Side-chain swaps in a minibinder against a putative bacterial oxidoreductase

The target was a putative bacterial oxidoreductase, or possibly one domain of it: MKTFKLNNGLEIPVLGFGVFQIPQEQTKQAILVAIEVGYRHIDTAQSYFNEEEVGEAIAETIIPREDLFITTKVWLSNYGYKNTKTSVKISLEKMKLDYLDLVLLHQPFGDVFGSYKAIVDFQKEGKIRAIGVSNFNELRMAYLIAFHR

The starting design was a 93-residue minibinder: SKKAFLRQVNEIPEEFIEAMEKGYAEAAGDPEKLAEVEDKVNKLSKGMGAGVKAVEASDTDDDEEMREIYKKNLAKFIPEEVADRYMEAAENQ

Predicted starting complex, target first:
Amino acid sequence: MKTFKLNNGLEIPVLGFGVFQIPQEQTKQAILVAIEVGYRHIDTAQSYFNEEEVGEAIAETIIPREDLFITTKVWLSNYGYKNTKTSVKISLEKMKLDYLDLVLLHQPFGDVFGSYKAIVDFQKEGKIRAIGVSNFNELRMAYLIAFHR
Amino acid sequence: SKKAFLRQVNEIPEEFIEAMEKGYAEAAGDPEKLAEVEDKVNKLSKGMGAGVKAVEASDTDDDEEMREIYKKNLAKFIPEEVADRYMEAAENQ
């Protein structure tokens, strides 16, 4: 499977399966099918309200957790240091994961610095492998993840 | 369902995205205006978070009851007329 190497040595699969457009009741099965056909990067967000269903697919697949790349995004409603810290803990609990491969700040507005500090703290604890931002500049997102490792 | 309701109202309406983008652009190079824009956005963010928590903690799946719960919590942080506009815009997208 083809990957993109970040500055911190983390490899991100270039082929990501986004789950935004998928009805909630079909999310688990859609992810399982995507993994069967070769996807290893699953891309969700807190604002999709489907992280539980993503976690169900991860738990059911025969592909080991370490061979999957799981992305979620902190939504504006959860911005700020304390709120982001709580929301990422809940995302981990909903997905039943010990760690996330990538966490993005979904929008460039509001208390971005508080939220960024919170996900950097999780990265230092080993609960987030890479961090970044979304909707600022798509190409620069990946570079920010690697730089702040 | 709660998840479907929250997905709809928690997706920021396009008119609010456009207003935030315009506010940041107009505040460029003006620290006082930037602080005003950030304050408004931070209050919306807190209101949305309070709304999500309150709906999740409720024991209802009725759309009208959930809408009132979300709006009431939003209005704790932003003007009531802005909260009304938010709910109307979110319903129409």

All structures and binding outcomes described here were predicted by computation, and none was measured.

Variant 1. Leu6Tyr replaced a leucine in the binder's first helix that rested against the target's Phe49. Relative to the starting design, the swap was computed to be strongly unfavorable. No reliable binding pose emerged, perhaps because tyrosine was too bulky or too polar for this contact.

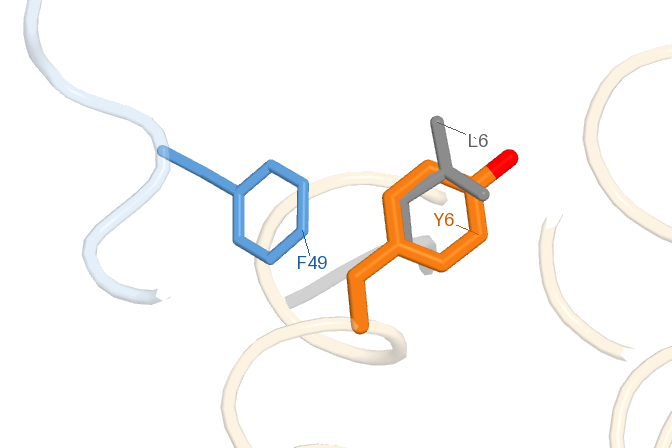
Leu6Tyr beside target Phe49, with the old side chain in gray, the new one in orange and the target residue in blue. Each close-up shows one of several predicted models, with close polar atoms joined by dashes; a bond that most other predictions lack is treated as absent in the text.

Variant 2. Ile12Leu altered a binder loop residue that lay against the target's Trp75 and Leu76. The computed effect was strongly unfavorable, and the binder could not be placed with confidence. Leucine matches isoleucine in size but branches farther from the backbone, so the starting design may have been sensitive to shape here.

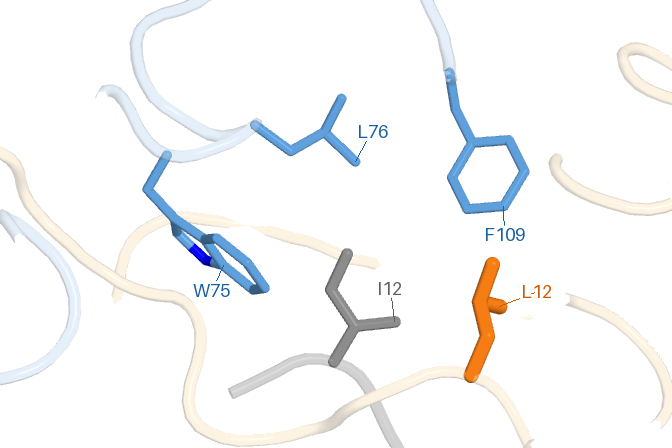
Ile12Leu, overlaid on the earlier design's pose, with target Trp75, Leu76 and Phe109.

Variant 3. Leu6Phe again replaced the leucine that met target Phe49. It was computed to be unfavorable, though less severely than tyrosine, and the pose was again uncertain. Since phenylalanine lacks tyrosine's hydroxyl, the bulky, rigid ring was the likely common problem.

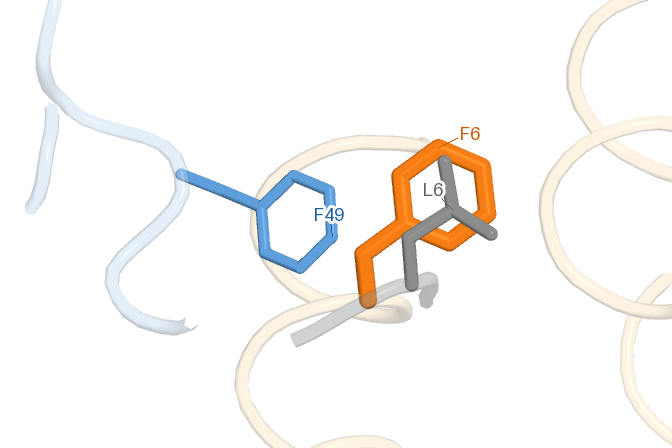
Leu6Phe beside target Phe49.

Variant 4. Glu11Asp/Glu21Val/Asn42Gln changed three parts of the binder. Glu11 in the loop grazed target Phe20 and Trp75, Glu21 in the second helix lay against target Phe109, and Asn42 in the third hydrogen-bonded to the backbone of target Asp111. Together the swaps were computed to be strongly unfavorable, so the starting design remained the current lead. The longer glutamine may have misplaced the hydrogen bond, but there was no dependable pose, and no single swap could be blamed.

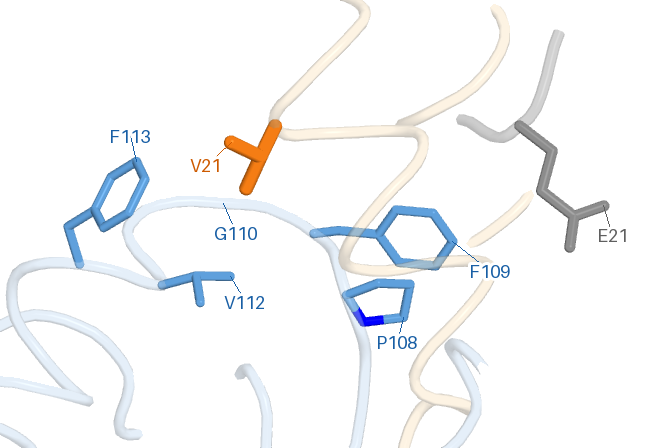
Glu21Val, overlaid on the earlier design's pose, near target Pro108, Phe109 and Gly110.

Variant 5. Lys3Tyr replaced a first-helix lysine that touched target Gln24 and formed salt bridges with target Glu52 and Glu53. The calculation rated it unfavorable and gave no convincing pose. Neutral tyrosine cannot pair with these neighboring negative charges as lysine does, which probably explained the loss.

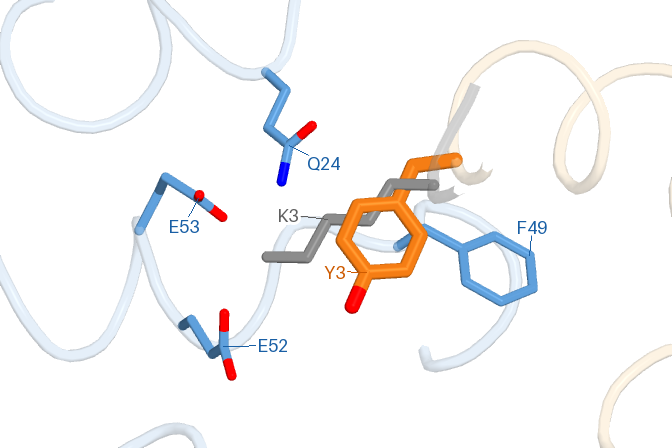
Lys3Tyr with target Gln24, Phe49, Glu52 and Glu53.

Variant 6. Gly49Arg added a long side chain in the binder's third helix, where glycine had only brushed target Ser77. This was computed to be strongly favorable, and the variant became the current lead. Arg49 lay against the target's Ser77 and Asn83 and hydrogen-bonded to its Asn78 and Asn83. Elsewhere, binder Arg7 gained contact with target Tyr48. Arginine's reach and multiple hydrogen-bond donors apparently engaged a polar patch that glycine had left unused.

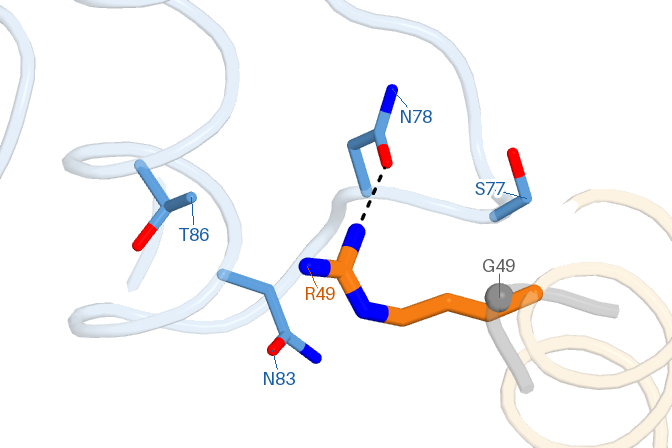
Gly49Arg with target Ser77, Asn78, Asn83 and Thr86.

Variant 7. Asn10Val changed a first-helix residue that touched target Phe49 and made a backbone hydrogen bond to target Trp75. Computed to be favorable, the swap joined Arg49 in the current lead. Val10 kept both interactions and also nestled against target Ser47 and Trp75. A compact nonpolar side chain probably suited the two aromatic neighbors better than an amide, which is costly to strip of water.

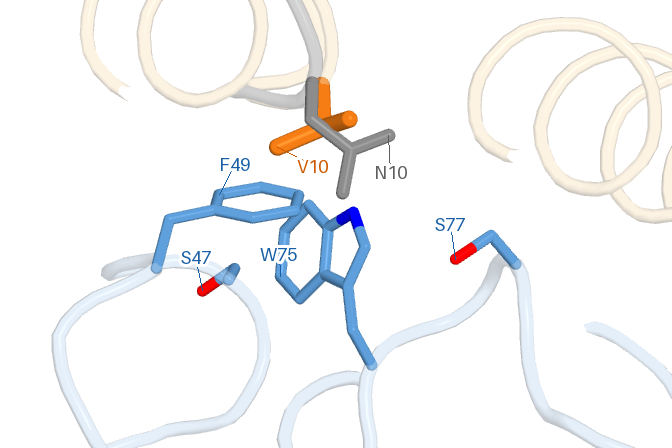
Asn10Val with target Ser47, Phe49, Trp75 and Ser77.

Variant 8. In Lys3His/Glu11Ile/Met48Phe, the outgoing lysine had paired with target Glu52 and Glu53 and touched target Gln24 and Phe49. Glu11 had skimmed target Phe20 and Trp75, while third-helix Met48 had rested on target Trp75 and Ser77. The set was computed to be strongly unfavorable. His3 hydrogen-bonded to the target's Gln24 and Phe49 backbone but made no salt bridges. Ile11 grazed target Gln21, and Phe48 met target Leu76 and Ser77. Although binder Arg7 gained contact with target Phe49, binder Val10 lost its backbone hydrogen bond, and binder Ile12 and Val41 parted from target Leu76. Lost charge pairing and disturbed packing could both have contributed.

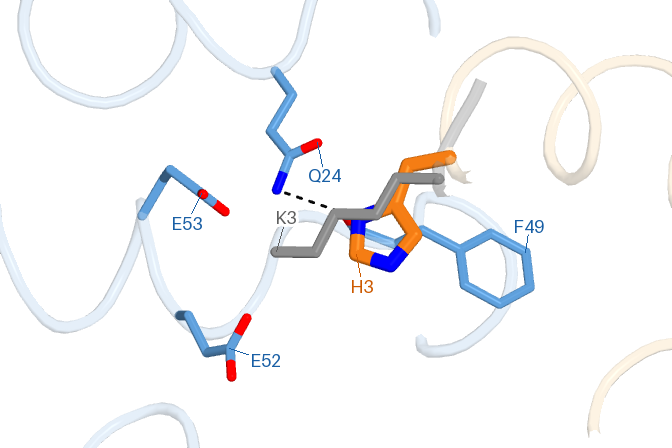
Lys3His with target Gln24, Phe49, Glu52 and Glu53.

Variant 9. Glu11Leu/Ile12Leu/Glu21Trp replaced the glutamate that brushed target Phe20 and Trp75, the isoleucine on target Trp75 and Leu76, and the glutamate on target Phe109. The combination was computed to be favorable, and all three swaps entered the current lead. Leu11 only grazed target Trp75, Leu12 added target Gln107 to the earlier contacts, and Trp21 spread across target Pro108, Phe109, Asn137 and Arg140. Binder Val41 lost contact with target Leu76. The broad indole ring was a plausible contributor, but its effect was not isolated. Ile12Leu had fared badly alone in the starting design, so its cost seemed either to depend on context or to be outweighed here.

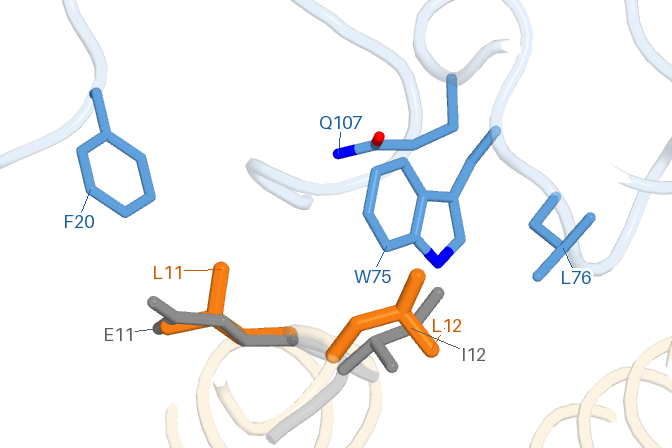
Ile12Leu and Glu11Leu with target Phe20, Trp75, Leu76 and Gln107.

Variant 10. Tyr24Gln/Asn42Phe/Arg49Lys exchanged three hydrogen-bonding residues. Second-helix Tyr24 had bonded to the target's Gly110 backbone while leaning on its Phe109 and Arg140. Asn42 had bonded to the target's Asp111 backbone, and Arg49 to its Asn78 and Asn83. The computed outcome was strongly unfavorable. Gln24 touched target Phe109 and bonded to the backbone of target Pro108, but Phe42 found no steady partner and Lys49 retained only target Ser77. Binder Val41 regained target Leu76, while binder Glu38 and Met48 lost target Gly110 and Ser77, respectively. The depleted hydrogen bonding was a likely cause.

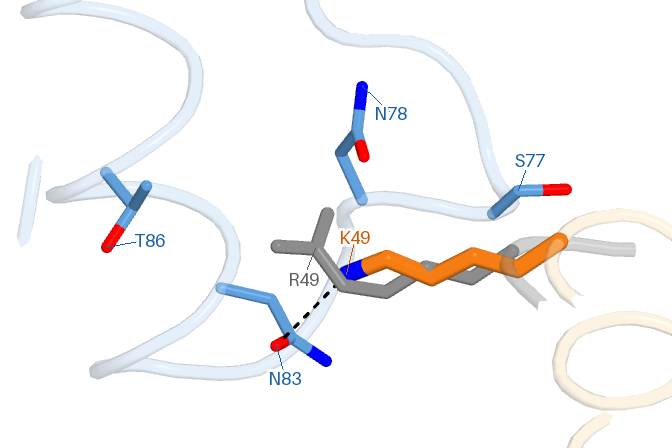
Arg49Lys with target Ser77, Asn78, Asn83 and Thr86.

Variant 11. Arg49Met changed only the arginine that engaged target Ser77, Asn78 and Asn83. It was computed to be strongly unfavorable. Met49 lay against target Trp75 and Ser77 without hydrogen bonds, and binder Asn42 lost its bond to target Asp111. This suggested that arginine's polar tip mattered, and that a long side chain was not enough.

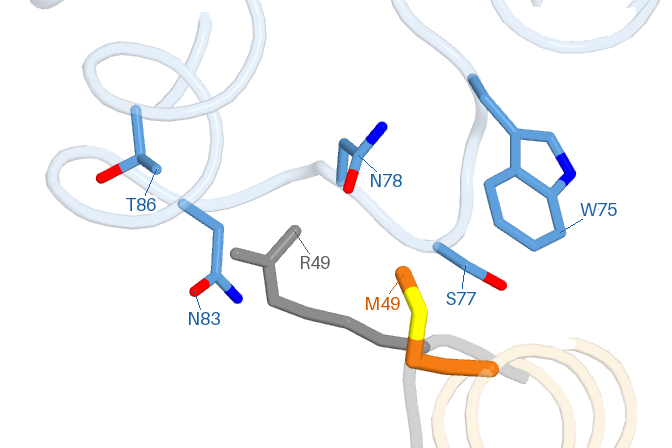
Arg49Met with target Trp75, Ser77, Asn78 and Asn83.

Variant 12. Leu6Tyr/Leu12Met/Ser45Pro replaced the leucine on target Phe49, the leucine on target Trp75, Leu76 and Gln107, and a third-helix serine that touched target Leu76 and bonded to its backbone. The prediction was strongly unfavorable, with no trustworthy pose. Proline lacks serine's hydroxyl and can distort a helix, but Leu6Tyr had already been damaging alone and might have sufficed.

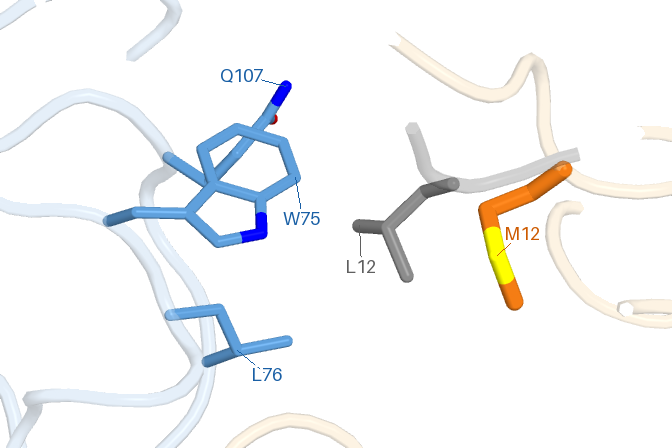
Leu12Met, overlaid on the earlier design's pose, with target Trp75, Leu76 and Gln107.

Variant 13. Leu12Met/Ile17Glu/Arg49Lys altered the same loop leucine, a second-helix isoleucine on target Phe109, and the arginine bonded to target Asn78 and Asn83. Against the current lead, it was computed to be strongly unfavorable. Met12 kept only target Trp75, although binder Val41 regained target Leu76. Glu17 set a charge against target Phe109, and Lys49 kept arginine's contacts except the hydrogen bond to target Asn83. Any of the three swaps could have been costly.

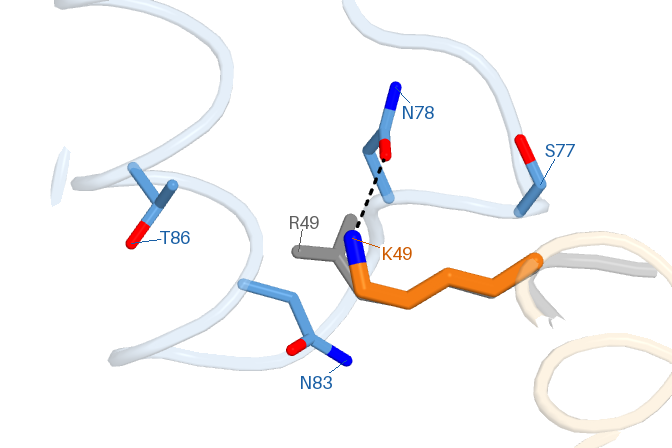
Arg49Lys among target Ser77, Asn78, Asn83 and Thr86.

Variant 14. Glu18Asp shortened a second-helix residue that had no consistent contact with the target. The swap was computed to be essentially neutral and was not carried forward. Asp18 also stayed clear of the target and kept the same charge, which probably explained the result, although binder Val10 lost its packing against target Trp75.

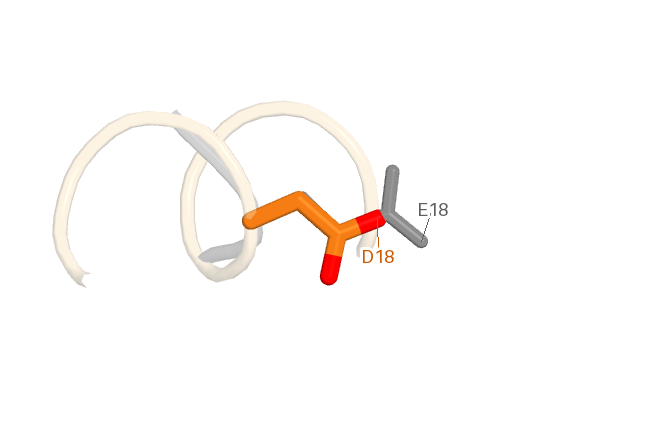
Glu18Asp, with no target residue near enough to be drawn.

Variant 15. In Met20Val/Tyr24Asp/Leu34Val, the two second-helix residues had both rested on target Phe109, with Tyr24 also touching target Arg140 and bonding to the target's Gly110 backbone. Third-helix Leu34 had grazed target Tyr143. These swaps were computed to be strongly unfavorable. Val20 and Val34 kept similar contacts, whereas Asp24 traded tyrosine's interactions for a salt bridge with target Arg140, and binder Glu38 lost target Gly110. The new charge pair apparently could not offset the losses, to which the smaller valines may have added.

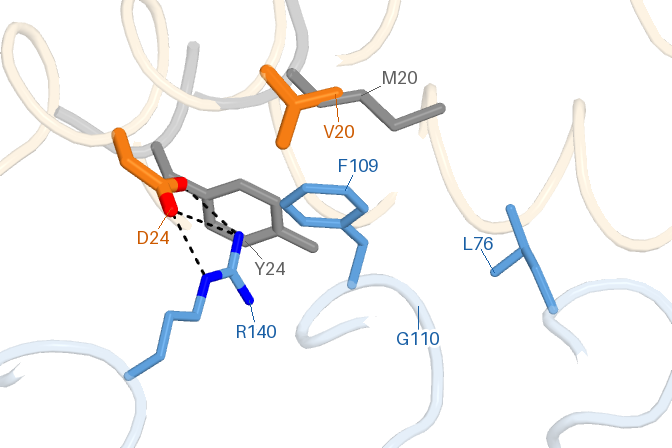
Tyr24Asp and Met20Val with target Leu76, Phe109, Gly110 and Arg140.

The best design was variant 9, which carried Asn10Val/Glu11Leu/Ile12Leu/Glu21Trp/Gly49Arg. It had a confidently predicted interface and was computed to be far more favorable than the start. Its sequence was: SKKAFLRQVVLLPEEFIEAMWKGYAEAAGDPEKLAEVEDKVNKLSKGMRAGVKAVEASDTDDDEEMREIYKKNLAKFIPEEVADRYMEAAENQ

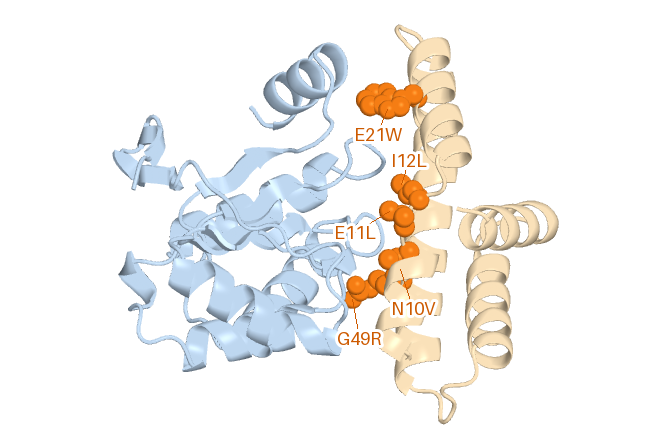
The final complex, with the target in pale blue, the binder in pale orange and the side chains that differ from the start as orange spheres.

For this target, the predictions favored nonpolar packing on its aromatic residues, flanked by matched polar contacts. Around target Phe49 and Trp75, that meant aliphatic side chains at binder positions 6, 10 and 12, with the choice of leucine or isoleucine at 12 possibly depending on context. Around target Phe109, it meant binder Ile17, Met20 and Val41 together with the rings of Trp21 and Tyr24. The favored polar residues were Lys3 for the target's glutamate pair, Asn42 and Ser45 for its backbone, and especially Arg49 for its Asn78 and Asn83. Single swaps argued against aromatic rings at binder positions 3 and 6 and against glycine or methionine at 49. Lysine at 49, methionine at 12, glutamate at 17, proline at 45 and smaller polar residues at 24 were also disfavored, though only in combination with other swaps.